Designing an antibody Fv against a putative S-adenosylmethionine-dependent methyltransferase from Lactobacillales

Target sequence: MANLDLQFADKRKYDHVLDIGVGNGATTKYISTHFFCNSIIGIDISEKAIEQAKTKNLENNIRFEKRDIKETQYPSESFELICAFQNHFHWEDLHQSFLEIKRIMSKDGILL

Starting heavy (HC) and light (LC) chains, each numbered sequentially: VH: QVQLQESGPGLVKPSETLSLTCTVSGSSVSETSSHWVRQPPGKGLEGLGVILAEGMTNYNSALMSRVTISKDNSKSQVSLKMSSLTAADTAVYYCARPDDEEIGYVWGQGTTVTVSS VL: DIQMTQSPSSLSASLGDRVTISCSASQGIMFNLNWYQQKPDGTVKLLIYYTDELASGVPSRFSGSGSGTDYTLTISSLQPEDIATYYCQQNNLGLMTFGGGTKLEIK

The predicted pose of the binder on its target:
């Protein structure tokens, strides 16, 4: 599902990319091999998911961090592309998550 | 373990085209990026370009009009062509790609190319 | 392209000294900054990736720090085997981009 959405993205070059809810790391891997990126950060609240994703993604421009999307503490306007394909939200979490996504997304950034 | 070996001519004349091949063993080139890097004598490392898994390329902007990188997945090979050579292109040329088992790159041993009349 | 400016270009220090090498990027690189060691025999080895993560087998006397455009490699206590040239590096849209190098020698 997430890989199909990325196949329809028009832009192939992104400066900084955030992948929210990394799961098994498959989306992060797809991004790293099909797009030119300066950096890719994958985040998840689950330490287990982070450890699994690290075993799948060994590029040195990819970093996995345990972070809560509701309060990432990244600088404002940091990311040109934010992917949230594998998130399983409750609506309450979604509101706070979208506020934080809006804050950290660059002016012309894309949310997928 | 992944191993890389560069091959090509050691001596090339000015204005000619350099062709180098990087042969990858112990893994495929189809699912990872591949890089070419050079180091002129007594100088620093300079990235030449990259080819992604699906074949998309990006090149050093100072050299992009002269450099082409391609690959052949069936032969596990990545190629570098550089046209309009000058003496400034004399260097050791390396290929590199991500390691399969730990963060970082596996580098070839390098091949020395001298551009001289 | 992103330019990587490294300083100093050469450095002499005594054994046991704390050594610091700086790297500046022409624009923010979001911690995507690696450090490499090239020994006199030409071999190149990853020391630190993503600003501050030690690569496998790298002694703990090496450390990295930085953010935005400004990054630092530190050797807390210089050892004889640390004689080398050090490069900072990042991937600019996939392209490996290196600093100019810092040649480290023992006084």
């Amino acid at each position: 599902m997430a890989n199909l959405d990325l196949q329809f993205a028009d832009k192939r070059k992104y400066d900084h990319v955030l992948d929210i809810g990394v799961g098994n790391g498959a989306t992060t891997k797809y991004i790293s091999t099909h797009f030119f990126c300066n950096s890719i950060i994958g985040i998840d609240i689950s330490e287990k998911a982070i450890e699994q994703a690290k075993t799948k993604n060994l590029e040195n421009n990819i970093r996995f961090e345990k972070r809560d999307i509701k309060e990432t503490q990244y600088p404002s306007e940091s990311f040109e592309l934010i992917c949230a394909f594998q998130n399983h939200f409750h609506w309450e979490d979604l509101h706070q998550s979208f506020l934080e996504i809006k804050r950290i997304m660059s002016k012309d950034g894309i949310l997928l | 373990q992944v191993q890389l070996q560069e091959s090509g001519p050691g001596l090339v004349k000015p204005s000619e085209t350099l062709s180098l091949t990087c042969t990858v063993s112990g893994s495929s080139v189809s699912e990872t990026s591949s890089h070419w890097v050079r180091q002129p004598p007594g100088k620093g490392l300079e990235g030449l370009g990259v080819i992604l898994a699906e074949g998309m390329t990006n090149y050093n902007s100072a050299l992009m009009s002269r450099v082409t990188i391609s690959k052949d997945n069936s032969k596990s090979q990545v190629s570098l062509k550089m046209s309009s050579l000058t003496a400034a292109d004399t260097a050791v040329y390396y290929c590199a790609r991500p390691d399969d088992e730990e963060i970082g790159y596996v580098w070839g041993q390098g091949t020395t190319v001298t551009v001289s009349s | 392209d992103i330019q990587m400016t490294q300083s100093p270009s050469s450095l002499s220090a005594s054994l046991g000294d704390r050594v610091t090498i700086s790297c500046s990027a022409s624009q923010g690189i979001m911690f995507n900054l690696n450090w490499y060691q090239q020994k006199p025999d030409g071999t190149v080895k990853l020391l630190i990736y993503y600003t501050d993560e030690l690569a496998s087998g790298v002694p703990s006397r090496f450390s990295g720090s930085g953010s935005g455009t400004d990054y630092t490699l530190t050797i807390s206590s210089l050892q004889p085997e640390d004689i080398a040239t050090y490069y900072c590096q990042q991937n600019n849209l996939g392209l490996m981009t290196f600093g100019g190098g810092t040649k480290l020698e023992i006084k």

All structures and binding outcomes here come from computation, not experiment.

1. Problem: What happens on changing LC Asn32 and LC Asn91 to Gln? Solution: Predicted affinity is about the same, so the starting design remains the parent. LC Gln32 keeps the hydrogen bond to target Asn38's backbone, while LC Gln91 turns a glancing contact with target Asn61 into packing. The longer amides apparently add little.

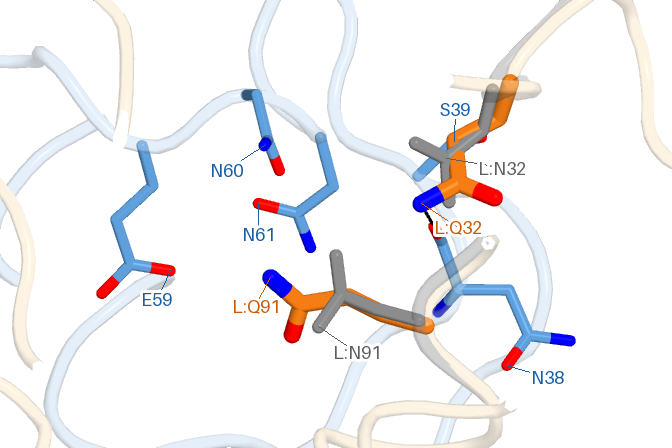
LC Asn32 and Asn91 to Gln near target Asn38 and Asn61, with old side chains gray, new ones orange and target residues blue. Each close-up shows one of several predicted models, with close polar atoms joined by dashes; the text follows the consensus of the predictions, so the two can differ.

2. Problem: How do LC Asn92 to Tyr and LC Gly94 to Ser fare? Solution: The design is predicted to bind far worse and is dropped. The original residues only graze target Phe36, Cys37 and Asn38. Larger ones may distort their loop, but no reliable pose is available to show this.

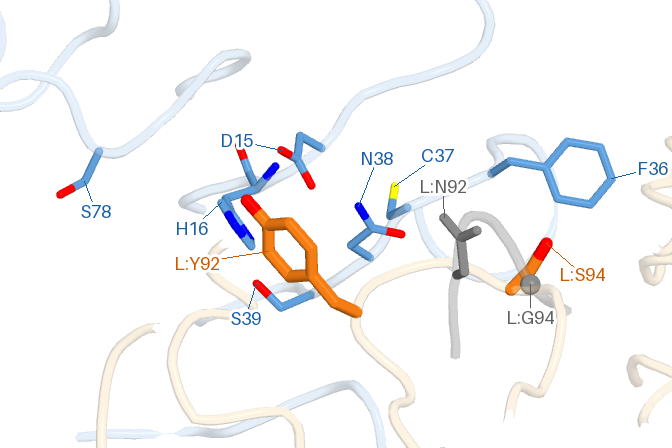
LC Asn92 to Tyr and Gly94 to Ser, overlaid on the parent's pose near target Phe36 and Asn38.

3. Problem: What about HC Thr57 to Asp with HC Gly104 to Tyr? Solution: Predicted affinity falls, and the parent stays. The old residues lightly brush target Phe36 and Leu58, respectively. The design cannot be placed with confidence, leaving the loss unexplained.

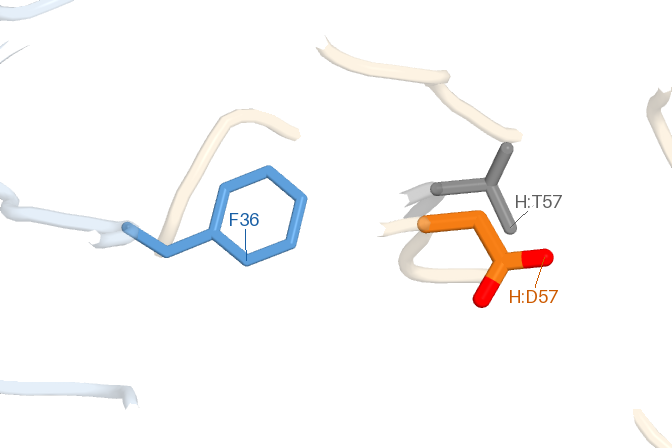
HC Thr57 to Asp near target Phe36.

4. Problem: What follows from HC Met56 to Arg and LC Leu93 to Asp? Solution: The pair is computed to be strongly unfavorable and is discarded. Both original side chains lie against target Phe36. The new pose is uncertain, but charges plausibly make poor partners for this aromatic ring.

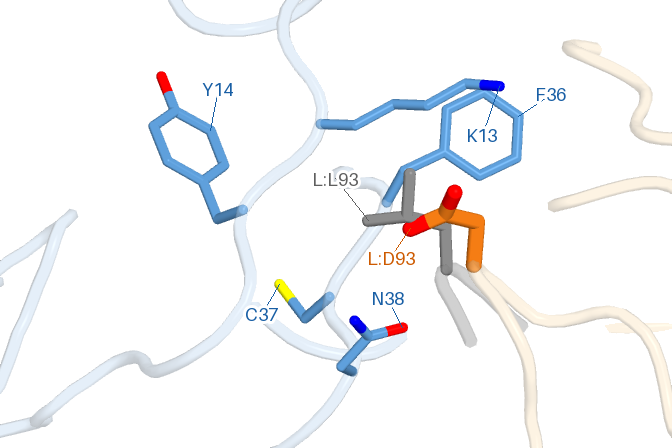
LC Leu93 to Asp near target Lys13 and Phe36.

5. Problem: How do HC Gly104 to Asp and LC Asn32 to Pro compare with the parent? Solution: This design outperforms it in silico and replaces it. LC Pro32 loses the hydrogen bond to target Asn38 but still meets Ser39 and Asn61, while HC Asp104 makes no lasting contact. LC Tyr49 and Tyr50 gain packing along target residues 60–62. Proline may stiffen its loop helpfully, though neither change is tested alone.

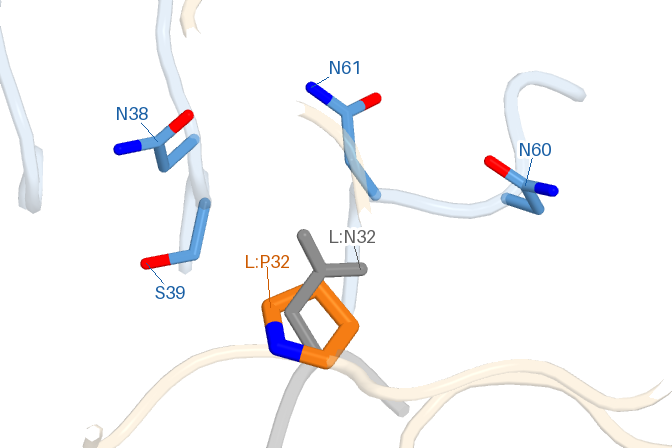
LC Asn32 to Pro near target Asn38, Ser39 and Asn61.

6. Problem: What is the effect of HC Leu52 to Ile with LC Leu93 to Tyr? Solution: Predicted affinity rises, and both changes carry forward. HC Ile52 covers target residues 33–36 as leucine does. LC Tyr93 keeps the contacts with target Lys13 and Phe36 and its backbone hydrogen bond to Asn38, adding packing against Tyr14, Asp15 and Asn38. The broad ring may help by covering more surface, but the gain belongs to the pair.

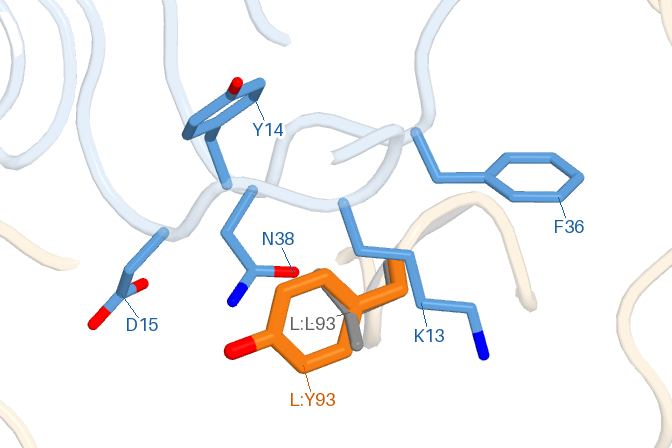
LC Leu93 to Tyr near target Lys13, Tyr14 and Phe36.

7. Problem: What comes of HC Tyr105 to Ser and LC Asp52 to Gly? Solution: Predicted binding is essentially level, so the parent stands. Packing against target Asn60 and a salt bridge to Arg63 disappear. LC Asn91 trades its hydrogen bond to target Asn60 for bonds to the Cys37 and Asn38 backbone, perhaps compensating.

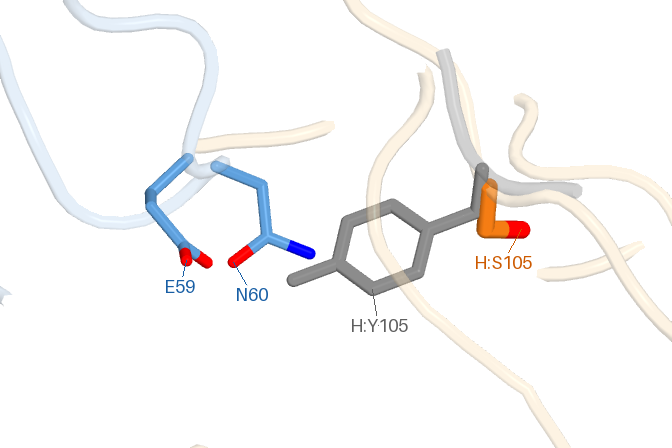
HC Tyr105 to Ser near target Glu59 and Asn60.

8. Problem: How does HC Ile52 to Lys fare alongside LC Pro32 to Asn? Solution: The design underperforms in silico and is set aside. HC Lys52 hydrogen-bonds to target Ser32's backbone but loses His34 and Phe35. LC Asn32 regains its bond to target Asn38 but leaves Ser39. The added hydrogen bonds seem not to repay the lost packing.

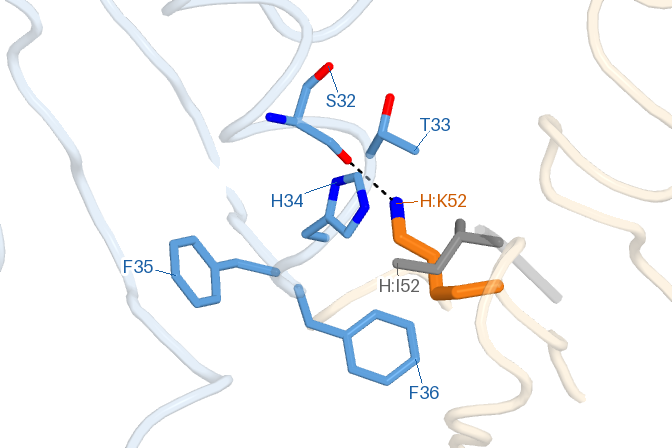
HC Ile52 to Lys near target Ser32, His34 and Phe35.

9. Problem: What do HC Pro98 to Asp and HC Asp99 to Pro do? Solution: They are computed to be roughly neutral and are not kept. HC Asp98 still meets target Glu59, and HC Pro99 now lies along target Asn57, Leu58 and Glu59. Possibly offsetting this, HC Ile52 loses target Phe35 and HC Ile103 loses target Leu58.

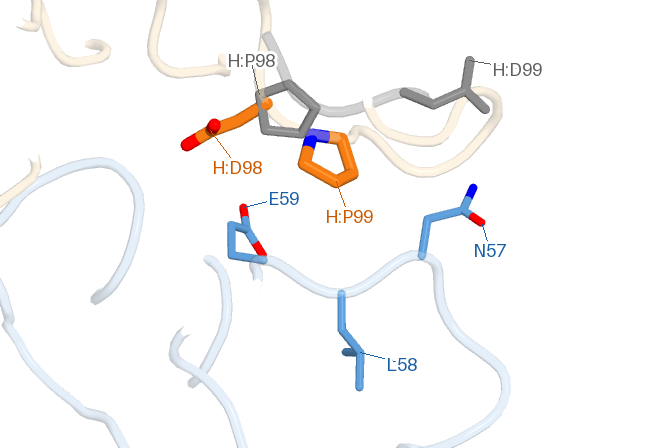
HC Pro98 to Asp and Asp99 to Pro near target residues 57–59, with the parent overlaid on the new pose.

10. Problem: What results from HC Ile103 to Pro and LC Tyr93 to Gln? Solution: Predicted affinity falls sharply, so the parent remains. HC Pro103 preserves contact with target Leu58. LC Gln93 hydrogen-bonds to target Asp15 but gives up all the ring's packing, and the LC salt bridges to target Arg63 also vanish. Both losses probably contribute.

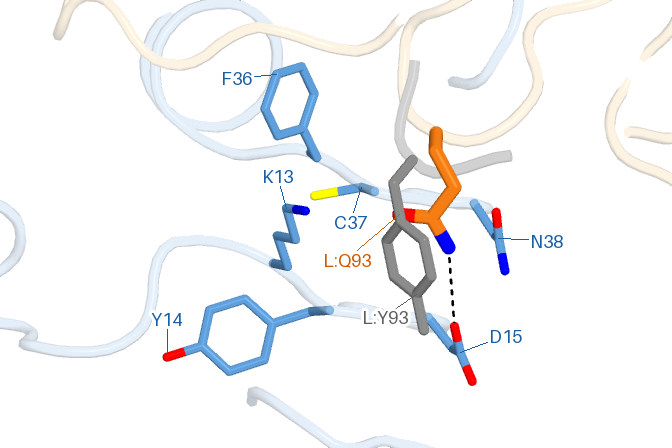
LC Tyr93 to Gln near target Asp15, Phe36 and Asn38.

11. Problem: How about HC Val50 to Thr with LC Tyr49 to Phe? Solution: The design is predicted to bind worse and is dropped. The positions still touch target Phe36 and Asn60, respectively, so contacts do not explain the result. Adding a hydroxyl beside the target's ring, or removing one near its amide, could be costly.

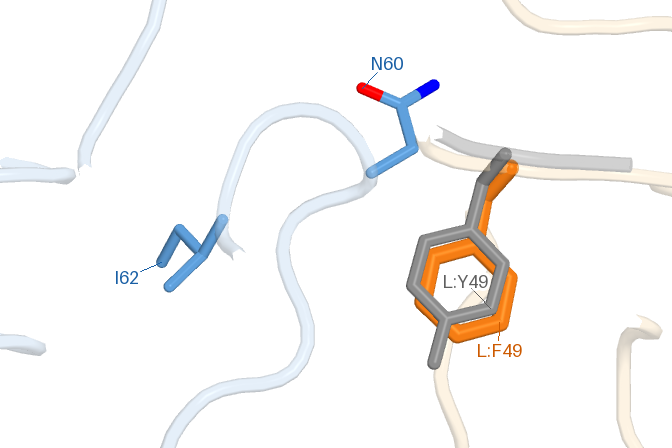
LC Tyr49 to Phe near target Asn60 and Ile62.

12. Problem: What happens with LC Tyr93 to Leu and LC Gly94 to Ala? Solution: The pair is computed to be unfavorable, and the parent stays. LC Ala94 gains packing against target Phe36, but LC Leu93 no longer covers target Tyr14, Asp15 or Asn38, despite keeping its backbone hydrogen bond. This suggests that tyrosine's reach matters beyond simple hydrophobicity.

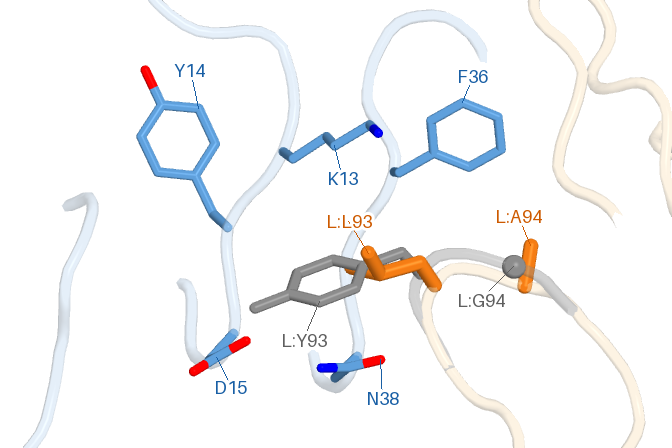
LC Tyr93 to Leu and Gly94 to Ala near target Tyr14 and Phe36.

13. Problem: How do LC Asn92 to Leu and LC Tyr93 to Ser perform? Solution: They underperform in silico and are discarded. LC Leu92 finds no stable partner, and little LC Ser93 offers only a hydrogen bond to target Asn38. The pose shifts, gaining HC contacts but losing LC packing at target Ser39, Asn60 and Asn61, perhaps for want of the anchoring ring.

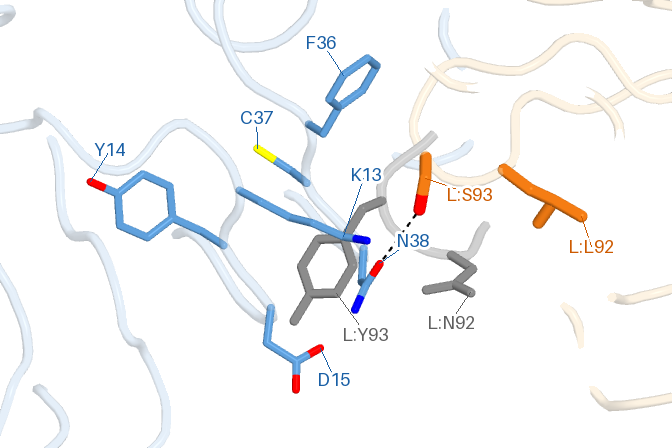
LC Asn92 to Leu and Tyr93 to Ser near target Phe36 and Asn38.

14. Problem: What if LC Tyr49 and LC Gly94 both change to Glu? Solution: Predicted affinity falls, and neither is kept. LC Glu49 only skims target Asn60, where tyrosine packs. LC Glu94 reaches target Phe36 but sits near target Glu59, where like charges probably repel. HC Val50 also loses target Phe36.

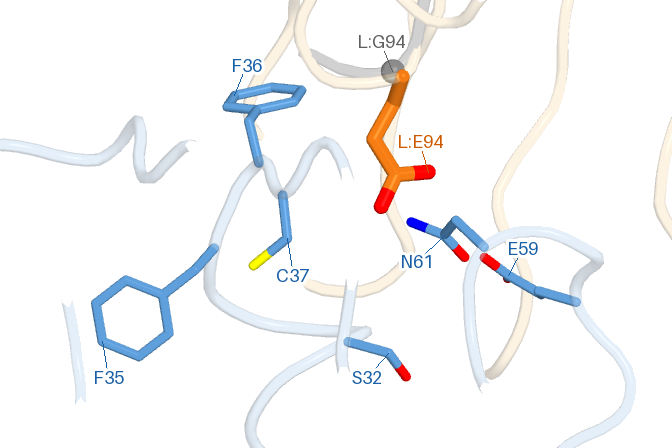
LC Gly94 to Glu near target Phe36 and Glu59.

15. Problem: What comes of HC Met56 to Leu and LC Phe31 to Trp? Solution: The design is predicted to bind better and becomes the parent. HC Leu56 keeps target Arg12 and Phe36 while releasing Phe35. LC Trp31 rests against target Asn38, whereas the smaller phenylalanine has no persistent contact. LC Pro32 also reaches that asparagine, and HC Asn58 hydrogen-bonds to target Lys13. Either change could be responsible.

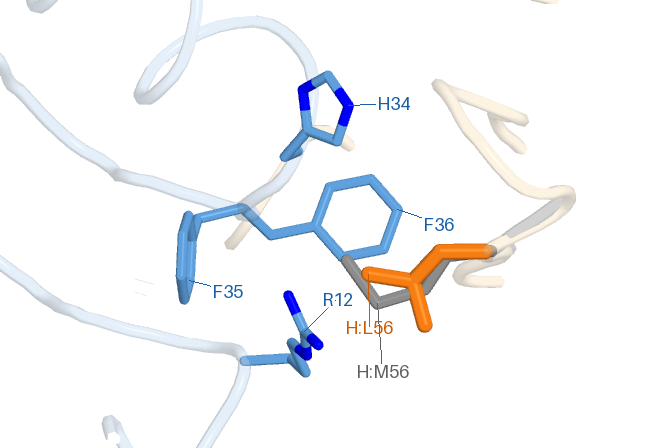
HC Met56 to Leu near target Arg12 and Phe36.

16. Problem: What is the effect of HC Glu31 to Asn with LC Tyr49 to Ile? Solution: Predicted affinity hardly moves, so the parent stands. HC residue 31 stays at the fringe of target Lys29, Thr33 and His34. LC Ile49 maintains packing against target Asn60, suggesting that this contact does not require a ring.

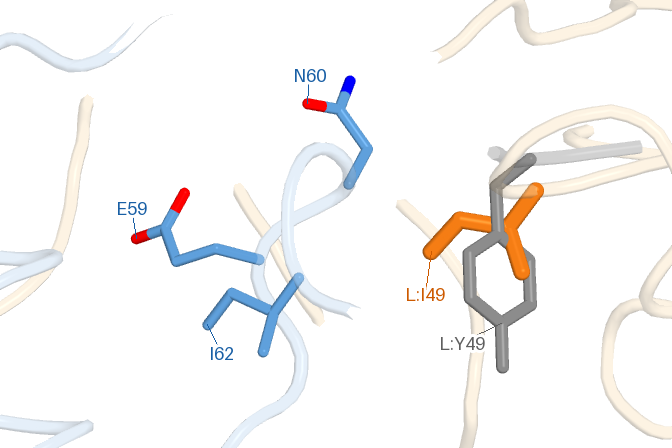
LC Tyr49 to Ile near target Asn60 and Ile62.

Design 15 is the best overall and is predicted to bind far better than the start, with a confidently modelled interface. It carries HC Ile52, Leu56 and Asp104, and LC Trp31, Pro32 and Tyr93.

Its sequences are: VH: QVQLQESGPGLVKPSETLSLTCTVSGSSVSETSSHWVRQPPGKGLEGLGVIIAEGLTNYNSALMSRVTISKDNSKSQVSLKMSSLTAADTAVYYCARPDDEEIDYVWGQGTTVTVSS VL: DIQMTQSPSSLSASLGDRVTISCSASQGIMWPLNWYQQKPDGTVKLLIYYTDELASGVPSRFSGSGSGTDYTLTISSLQPEDIATYYCQQNNYGLMTFGGGTKLEIK

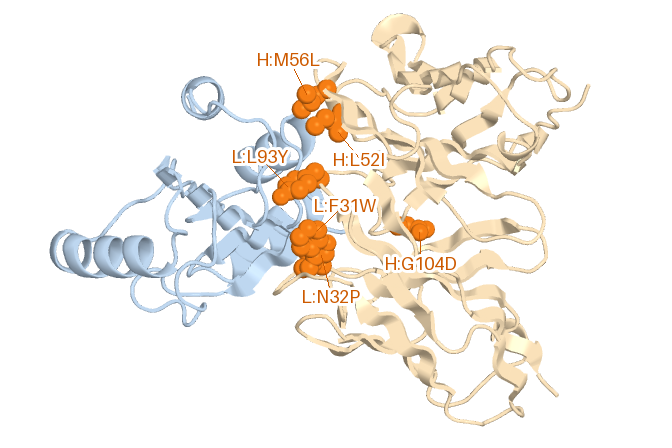
The final complex, with the target pale blue, the binder pale orange and side chains differing from the start as orange spheres.

The predictions favor a binder that surrounds target Phe36 with hydrophobic side chains at HC 50, 52 and 56, and spans target Lys13, Tyr14, Phe36 and Asn38 with LC Tyr93. They also favor LC Trp31 and Pro32 beside target Asn38. Along target residues 59–63, the preferred design uses HC Tyr105 and LC Tyr49 and Tyr50 for packing, with acidic LC Asp52 and Glu53 facing target Arg63, although HC Tyr105, LC Asp52 and LC Tyr49 appear replaceable in some combinations.

Because changes come in pairs, these preferences remain inferences. The predictions favor keeping LC Gly94 and avoiding smaller residues at LC 93, polar or charged replacements around target Phe36, and hydrogen bonds gained at the cost of broad packing.